The target was a type II toxin-antitoxin system death-on-curing family toxin from Negativicutes.

Target sequence: MNYITLAMALEKHEYIIQVSGGLHGIVPDNQQHLESLLLFVQDDVYYPSFIEKLAFLTYMITKDHIFIDGNKRTAIAIGAYFMAINDYDDLIPRYMAEMENYVVWAMENRINRDDLIEKIGFIILDVEETEEFTLRIINKISDN

Starting nanobody, numbered sequentially along the chain: EVQLVESGGGLVQAGGSLRLSCVASGITVSRSYIAWYRQPPGNERDWVATITPRLIAYADSVKGRFTVSRDNAKNTLYLQMNSLEPEDTATYYCYDYYSDIWGQGTLVTVSS

Folding the sequences together gives this model.
Amino acid sequence: MNYITLAMALEKHEYIIQVSGGLHGIVPDNQQHLESLLLFVQDDVYYPSFIEKLAFLTYMITKDHIFIDGNKRTAIAIGAYFMAINDYDDLIPRYMAEMENYVVWAMENRINRDDLIEKIGFIILDVEETEEFTLRIINKISDN
Amino acid sequence: EVQLVESGGGLVQAGGSLRLSCVASGITVSRSYIAWYRQPPGNERDWVATITPRLIAYADSVKGRFTVSRDNAKNTLYLQMNSLEPEDTATYYCYDYYSDIWGQGTLVTVSS
């Protein structure tokens, strides 16, 4: 399995800001944090599958306010690159399209990491969501 | 099942020291990836430090002043905070990366 380096992650953030706007840079103190997350994801004891590793990166980069701006877009960009370097190229369009709302819902605390793991599972296995999953997500994103 | 309980917060003068504890159950701290975060009043939660079996990482703003350690026999993580500044005022949380579980937090107030 090929992993995202710190340099790759910073490059993807710069690219996202360059093409879509926003403030450049990483939040003070968060370069060491990002580097640690990129190391943690490599541990097969805690993240044994590509699905769990991709979900971890997508979730944590979105929620941890790593960058000054563009955290949601950058999380998706880094996740797509992780797929590209691990031979999941054909599924990248689905991942990018379907993560747009999920990263917003994660940021808003409407869904948790287990929800994201399950969603990414449907994407990586290239199958439709179960009815049970869809109903659960609809309930969580409603303002209850 | 996983539970993290922070303690040791309080009021301290600038330049002072405080030691926070995070008592864990349902996980083994010596084999876990655990972080300290802090949330200043009215602000977002900020990363402070992470301890793993192989390494410890610190935010630059606390490096040299804060030290993370663990007591494996008590399944407890510590945050030793020295040379405290008013900007260190926050609720401090421990977080387990694997379970995605947060502690309830302990408030630290540093007066000038």
């Amino acid at each position: 399995m090929n992993y995202i380096t710190l340099a790759m992650a910073l490059e993807k953030h710069e690219y996202i800001i360059q093409v879509s706007g926003g403030l450049h840079g990483i939040v003070p103190d968060n370069q060491q944090h990002l580097e640690s997350l990129l190391l943690f994801v490599q541990d097969d004891v805690y993240y044994p599958s590509f699905i769990e590793k991709l979900a971890f990166l997508t979730y944590m980069i979105t929620k941890d306010h790593i960058f000054i701006d563009g955290n949601k877009r950058t999380a998706i960009a880094i996740g797509a690159y992780f797929m590209a370097i691990n031979d999941y190229d054909d599924l990248i369009p689905r991942y990018m399209a379907e993560m747009e709302n999920y990263v917003v819902w994660a940021m808003e605390n409407r869904i948790n990491r287990d929800d994201l793991i399950e969603k990414i599972g449907f994407i990586i296995l290239d199958v439709e969501e179960t009815e049970e999953f869809t109903l659960r997500i609809i309930n969580k994103i409603s303002d209850n | 099942e996983v539970q993290l309980v922070e303690s040791g917060g309080g009021l301290v003068q600038a330049g002072g020291s405080l030691r926070l504890s995070c008592v864990a159950s349902g996980i083994t701290v010596s084999r876990s990836y655990i972080a300290w975060y802090r949330q200043p009043p009215g602000n977002e939660r900020d990363w402070v430090a992470t301890i793993t079996p192989r390494l410890i990482a610190y935010a630059d703003s606390v490096k040299g002043r804060f030290t993370v350690s663990r007591d494996n026999a008590k399944n407890t993580l510590y945050l030793q905070m020295n040379s405290l500044e008013p900007e260190d005022t926050a609720t401090y949380y421990c977080y387990d990366y694997y379970s995605d579980i947060w502690g309830q937090g302990t408030l630290v107030t540093v007066s000038s």

All structures and binding outcomes below were predicted computationally, and none was measured experimentally.

## Mutant 1

The nanobody received p.Tyr33Phe in CDR1 and p.Asp100Glu in CDR3. Tyr33 had packed against target Phe40 and Tyr46 and hydrogen-bonded to Asp43, while Asp100 had contacted target Arg113 and hydrogen-bonded to Tyr59. Predicted binding was much weaker than for the starting design, which remained the parent. No reliable complex emerged, so the lost hydroxyl and the longer acid could not be assessed separately.

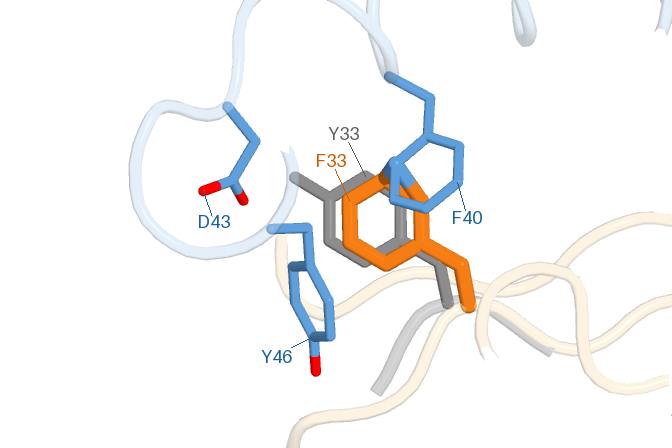
The p.Tyr33Phe change beside target Phe40, Asp43 and Tyr46, with the old side chain gray, the new one orange and target residues blue. Only one of the repeated predictions is pictured each time, with dashes for its possible hydrogen bonds; a bond that most other predictions lack is treated as absent in the text.

## Mutant 2

Here p.Tyr33Trp was paired with p.Thr50Leu in CDR2, replacing two residues that rested on target Phe40. The pair was predicted to weaken binding greatly. The nanobody could not be placed with confidence, possibly because two larger side chains crowded the same ring.

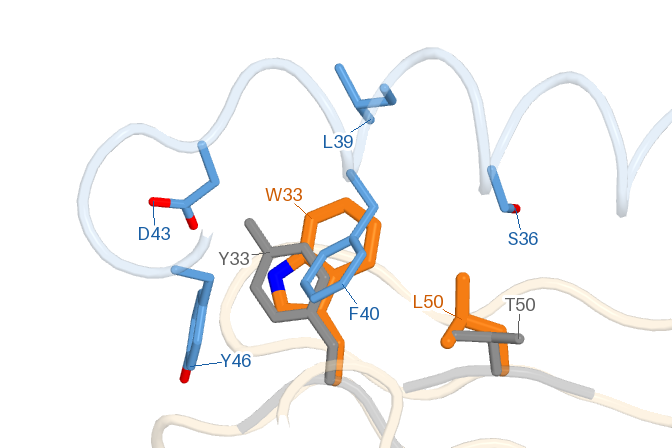
The p.Tyr33Trp and p.Thr50Leu changes near target Phe40, Asp43 and Tyr46.

## Mutant 3

The changes were p.Tyr58Glu in CDR2 and p.Tyr98Val in CDR3. Tyr58 had only grazed target Gln32, whereas Tyr98 had packed against target Tyr46 and made a backbone hydrogen bond to Arg113. Predicted binding was stronger, and this mutant became the parent. Both new residues kept the old contacts, and nanobody Tyr95 now packed against target Met60. The compact valine may have let CDR3 settle better, although Glu58 could also have contributed.

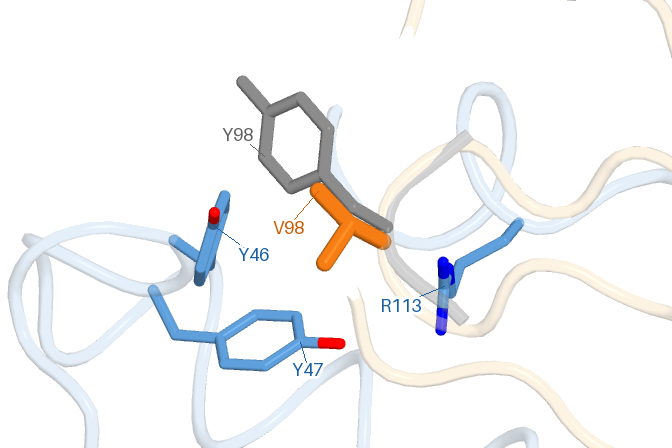
The p.Tyr98Val change among target Tyr46, Tyr47 and Arg113.

## Mutant 4

This mutant combined p.Glu58His, at the marginal contact with target Gln32, and p.Tyr95Val, at the CDR3 contact with target Met60. Predicted binding fell far below the parent's. The binding mode was uncertain; valine may have been too short to reach Met60, but its effect was not isolated.

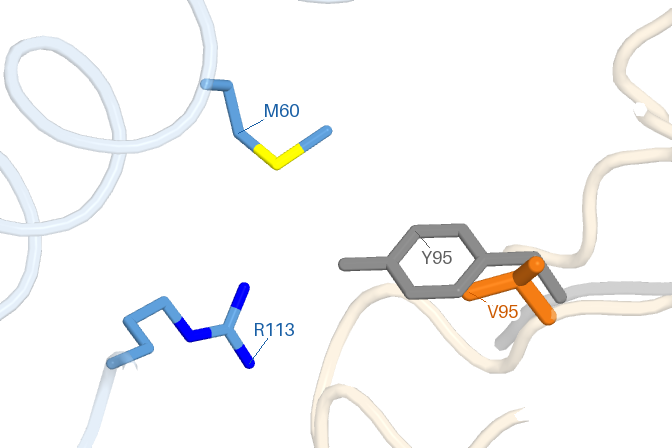
The p.Tyr95Val change with target Met60 and Arg113.

## Mutant 5

The change p.Tyr33Asn replaced the ring lying against target Phe40, Asp43 and Tyr46, and p.Ala59Arg replaced a small CDR2 residue touching target Asp29. Together they were predicted to weaken binding sharply. Arg59 formed a salt bridge with Asp29 and a hydrogen bond to the target's Pro28 backbone, but Asn33 lost the Asp43 bond and scarcely reached either aromatic ring. The losses at position 33 plausibly outweighed the new polar contacts.

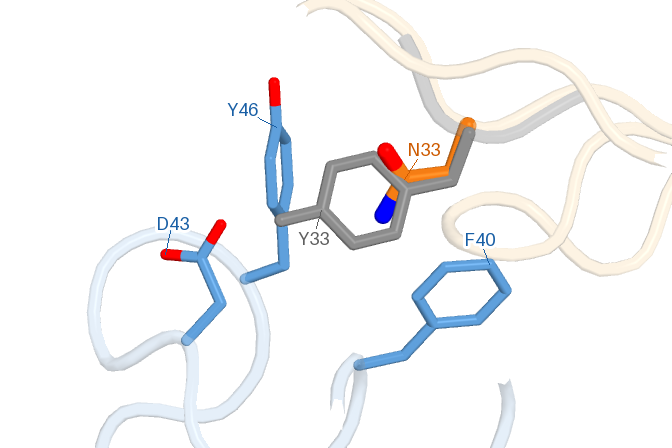
The p.Tyr33Asn change facing target Phe40, Asp43 and Tyr46.

## Mutant 6

A single change, p.Asp100Tyr, replaced the acid that hydrogen-bonded to target Tyr59 and lay against Arg113. Much weaker binding was predicted. Tyr100 packed against target Phe56, Tyr59 and Arg113 and hydrogen-bonded to the Phe56 backbone, but the bond to Tyr59 was gone. A short carboxylate beside the positively charged arginine appeared to be worth more than added aromatic packing.

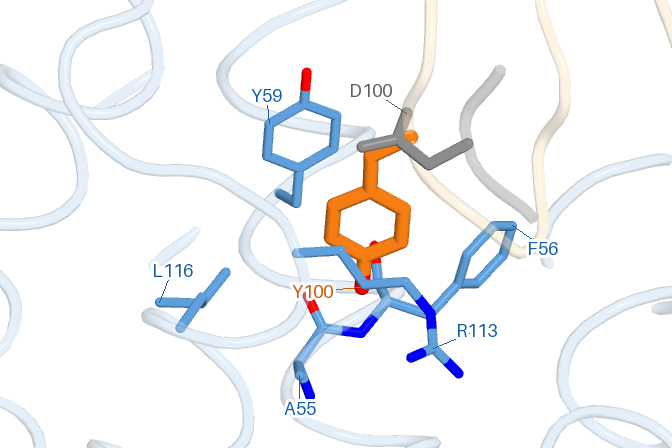
The p.Asp100Tyr change near target Phe56, Tyr59 and Arg113.

## Mutant 7

With p.Val98Phe, a ring replaced the valine that packed against target Tyr46 and bonded to Arg113 through its backbone. Predicted binding was weaker. Phe98 kept both interactions, so the contacts offered no explanation, though the result agreed with the earlier gain when Tyr98 was replaced.

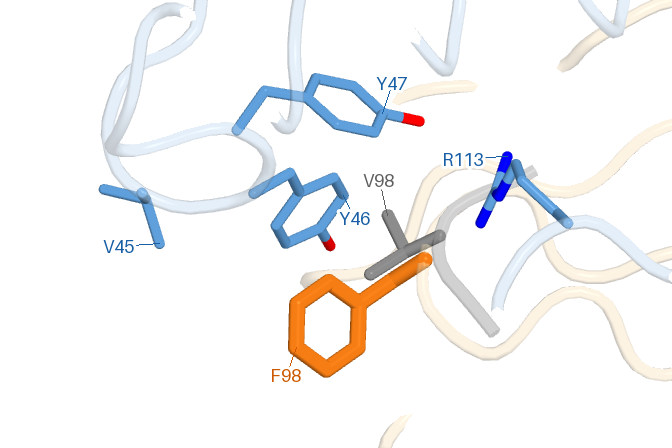
The p.Val98Phe change beside target Tyr46, Tyr47 and Arg113.

## Mutant 8

The change p.Val98Asp put an acid at the same contact with target Tyr46 and Arg113. It was predicted to weaken binding. Asp98 retained valine's contacts, but nanobody Asp100 no longer packed against Arg113. The nearby acids may have repelled each other, and a carboxylate was probably a poorer partner for the Tyr46 ring.

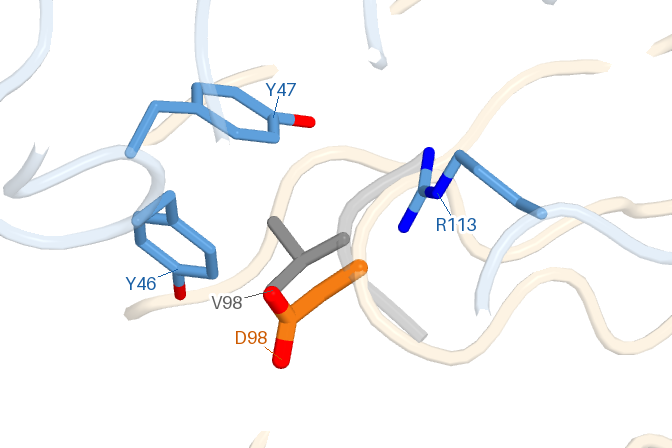
The p.Val98Asp change beside target Tyr46, Tyr47 and Arg113.

## Mutant 9

Two CDR2 changes were made: p.Thr50Ser, against target Phe40, and p.Glu58Gln, at the fringe of target Gln32. Predicted binding was stronger, and both were carried into the new parent. The contacts were unchanged and did not account for the gain. Dropping a methyl group may have made room for Phe40, or removing a negative charge may have suited a target surface bearing Asp29.

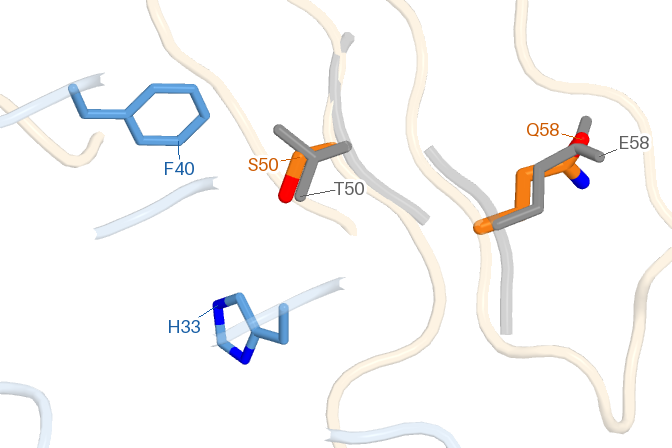
The p.Thr50Ser and p.Glu58Gln changes with target His33 and Phe40.

## Mutant 10

CDR3 received p.Tyr97Gln and p.Ser99Thr. Tyr97 had packed against target Leu37, Phe40, Phe56 and Met60 and hydrogen-bonded to His33 and, through its backbone, Arg113; Ser99 had merely brushed Arg113. The mutant was predicted to bind more weakly. Gln97 kept only the Phe40 contact and the backbone bond, and Thr99 stayed peripheral. In the framework, Trp47 gained a hydrogen bond to target His33 while Tyr37 stopped packing against it. A polar amide was probably a poor match for this hydrophobic pocket.

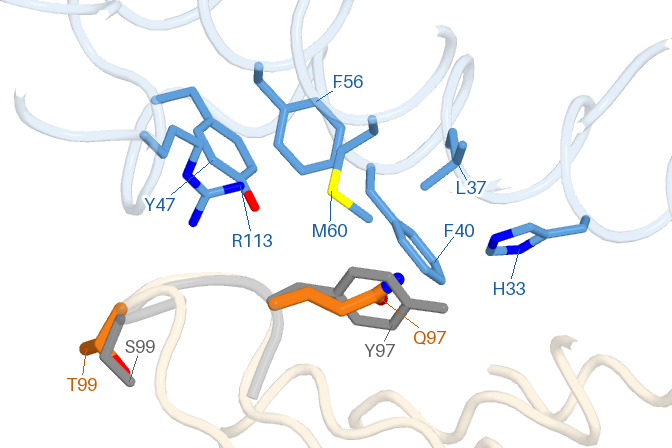
The p.Tyr97Gln and p.Ser99Thr changes near target His33, Leu37, Phe40, Phe56, Met60 and Arg113.

## Mutant 11

Next, p.Val98Ile enlarged the residue against target Tyr46, and p.Asp100Lys reversed the charge beside target Tyr59 and Arg113. Predicted binding was far weaker. No dependable structure of the complex was obtained. Repulsion between Lys100 and Arg113 was a likely cause, although isoleucine was not tested alone.

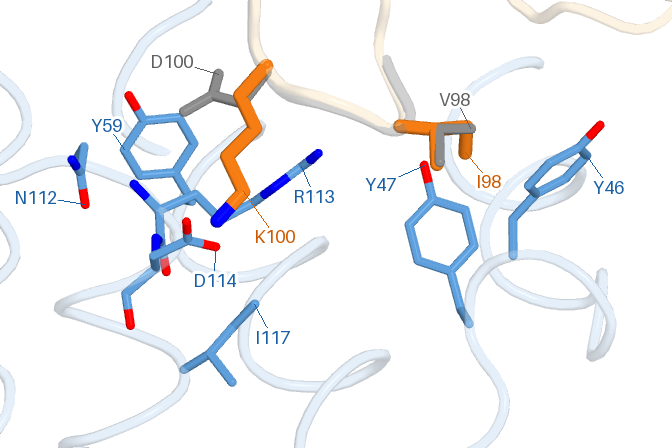
The p.Val98Ile and p.Asp100Lys changes, laid onto the parent's pose, near target Tyr46, Tyr59 and Arg113.

## Mutant 12

On its own, p.Tyr33Lys replaced the tyrosine that hydrogen-bonded to target Asp43 and packed against Phe40 and Tyr46. A large loss of binding was predicted. Lys33 still touched all three residues and formed a salt bridge with Asp43. Charge pairing apparently could not substitute for a rigid, hydroxyl-bearing ring among the target's aromatics.

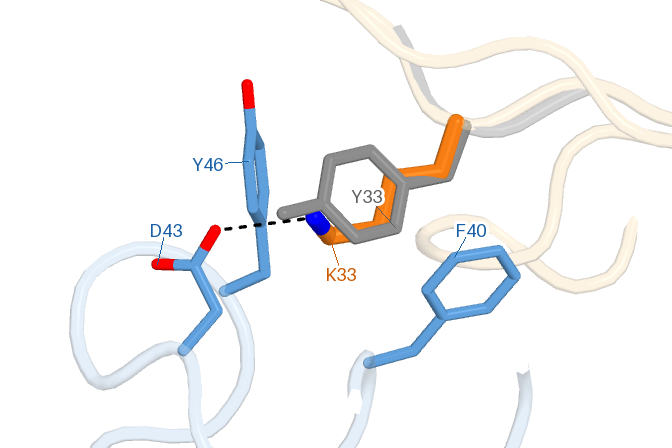
The p.Tyr33Lys change facing target Phe40, Asp43 and Tyr46.

## Mutant 13

The change p.Tyr33Phe returned, now with p.Ser99Asn. It removed the hydroxyl bonded to target Asp43, while its partner altered the faint contact with target Arg113. Predicted binding was weaker. Phe33 packed against target Leu37 and Phe40 but left Asp43 and Tyr46, and Asn99 remained marginal. Target His33 also exchanged its hydrogen bond with nanobody Tyr97 for one with Trp47. The shift suggested that the Tyr33 hydroxyl had held the ring in position.

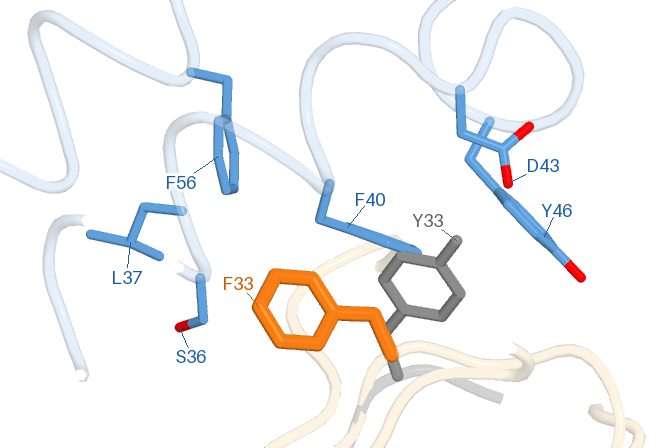
The p.Tyr33Phe change among target Leu37, Phe40, Asp43 and Tyr46.

## Mutant 14

In CDR2, p.Gln58Ala shortened a residue that hardly reached target Gln32, and p.Ala59Leu enlarged the one touching target Asp29. These changes were predicted to weaken binding severely. Both positions kept their contacts, but nanobody Asp60 lost its backbone bond to Asp29, and Tyr37 and Tyr97 each lost an interaction with target His33, which gained a bond to Trp47. Bulk at position 59, also present in mutant 5, may have disturbed the fit around Asp29.

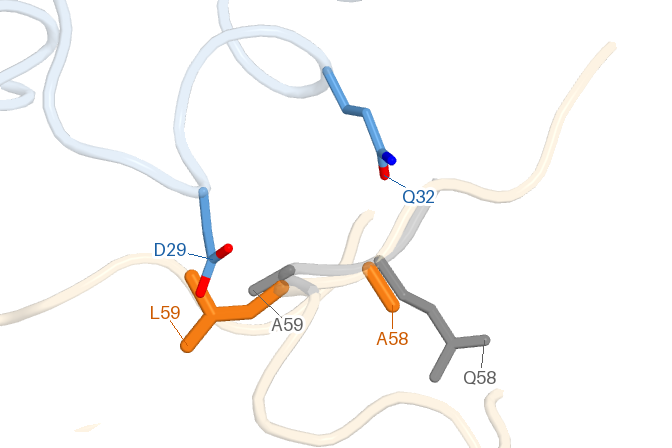
The p.Gln58Ala and p.Ala59Leu changes beside target Asp29 and Gln32.

## Mutant 15

The single change p.Ser99Arg replaced a serine that only skimmed target Arg113. Predicted binding was essentially unchanged, and the parent was retained. Arg99 likewise made little contact, while nanobody Trp47 gained packing against target Asp29. Position 99 probably pointed away from the interface, since even a like charge was tolerated.

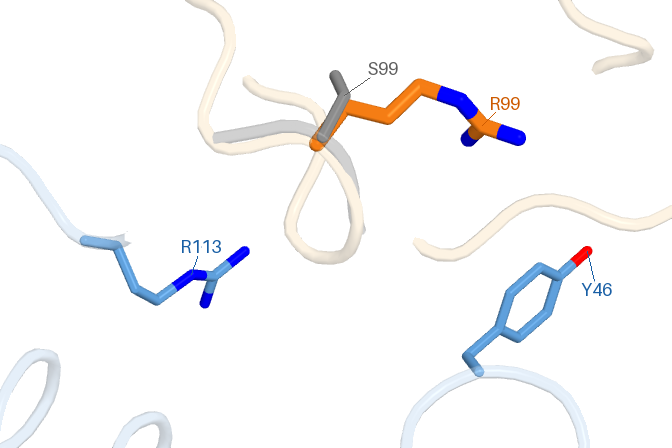
The p.Ser99Arg change with target Tyr46 and Arg113.

## Mutant 16

In CDR2, p.Thr52Gly removed a side chain that packed against target Phe40. This was predicted to strengthen binding, and the mutant became the parent. Gly52 made no persistent contact, but nanobody Leu55 now packed against Phe40. The added space or backbone freedom may have allowed the loop to present a more hydrophobic partner to the ring.

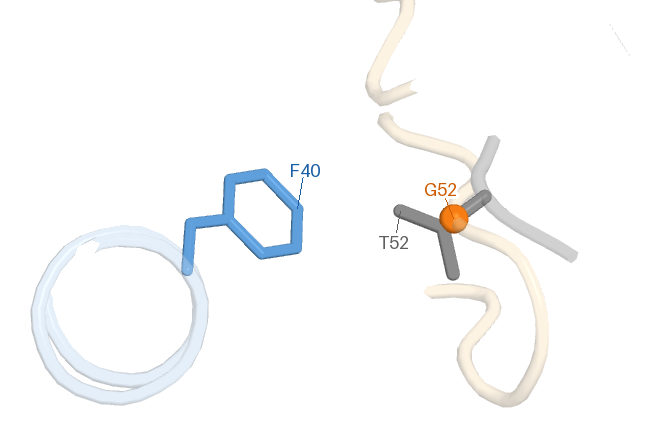
The p.Thr52Gly change next to target Phe40.

## Mutant 17

The change p.Tyr95Trp enlarged the CDR3 ring resting on target Met60. Predicted binding dropped steeply. Trp95 still touched Met60, but nanobody Tyr97 no longer did, and Asp100 lost both its hydrogen bond and its packing with target Tyr59. The larger indole seemed to displace its CDR3 neighbors.

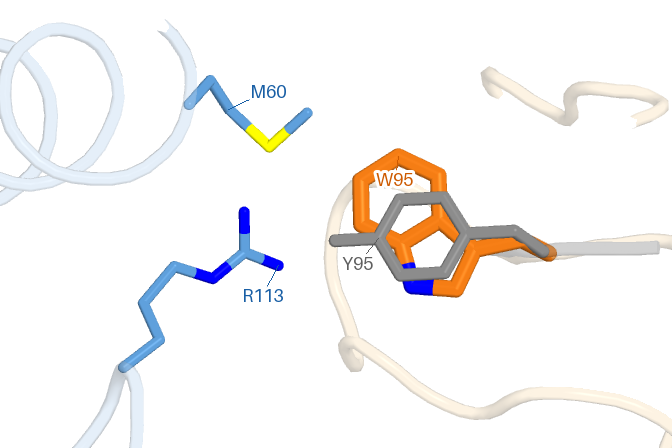
The p.Tyr95Trp change with target Met60 and Arg113.

## Mutant 18

With p.Tyr97Ile, an aliphatic residue replaced the tyrosine that hydrogen-bonded to target His33 and packed against Leu37, Phe40, Phe56 and Met60. Predicted binding stayed about level, and the change was not adopted. Ile97 kept Phe40, Phe56 and the backbone bond to target Arg113. Nanobody Tyr95 left Met60 and hydrogen-bonded to Arg113, Asp100 formed a salt bridge with that arginine, and Trp47 bonded to His33. These gains may have offset the lost contacts, and the comparison with Gln97 suggested that hydrophobicity mattered more than aromaticity here.

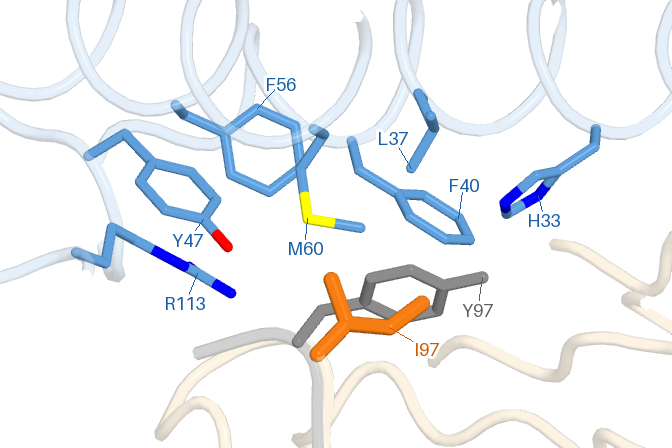
The p.Tyr97Ile change among target His33, Leu37, Phe40, Phe56, Met60 and Arg113.

## Final design and target preferences

Mutant 16 was the best design, differing from the start by p.Thr50Ser, p.Thr52Gly, p.Tyr58Gln and p.Tyr98Val. Its interface was modelled with confidence, and its predicted binding was much stronger than that of the starting nanobody.

Final sequence: EVQLVESGGGLVQAGGSLRLSCVASGITVSRSYIAWYRQPPGNERDWVASIGPRLIAQADSVKGRFTVSRDNAKNTLYLQMNSLEPEDTATYYCYDYVSDIWGQGTLVTVSS

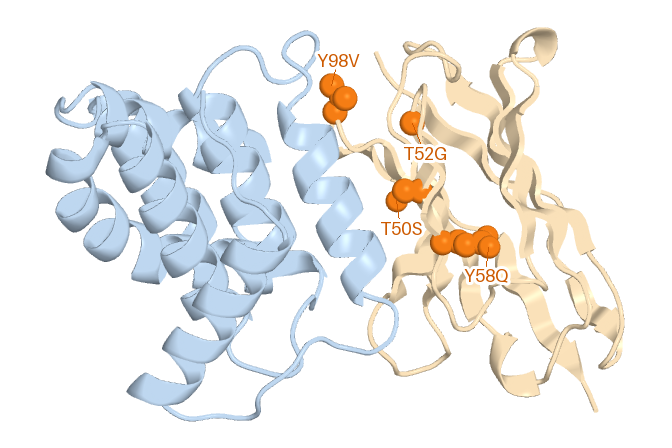
The final complex, with the target pale blue, the nanobody pale orange and the side chains that differ from the start as orange spheres.

The predictions favored an interface centered on target Phe40. They preferred tyrosine at nanobody position 33, packing against Phe40 and Tyr46 while bonding to Asp43, and a hydrophobic residue at 97, either tyrosine or isoleucine, against Phe40 and Phe56. In CDR2 they favored glycine at 52, with Leu55 meeting target Leu39 and Phe40, and serine at 50 together with glutamine at 58. In CDR3 they favored Tyr95 on target Met60, a compact nonpolar Val98 on Tyr46, and a short acidic Asp100 beside Tyr59 and Arg113, while position 99 appeared permissive. Nanobody framework residues Tyr37, Trp47, Asp60 and Ser61 contacted the patch formed by target Asp29, Gln32, His33 and Asp64, but were never varied.

The predictions disfavored lysine at nanobody position 33, tryptophan at 95, phenylalanine or aspartate at 98, and tyrosine at 100. On the less direct evidence of paired changes, they also argued against other replacements at 33, 95 and 100, bulk at 50 or 59, and a polar residue at 97. Overall, they favored smaller side chains around the existing anchors over added bulk or salt bridges gained at an anchor's expense.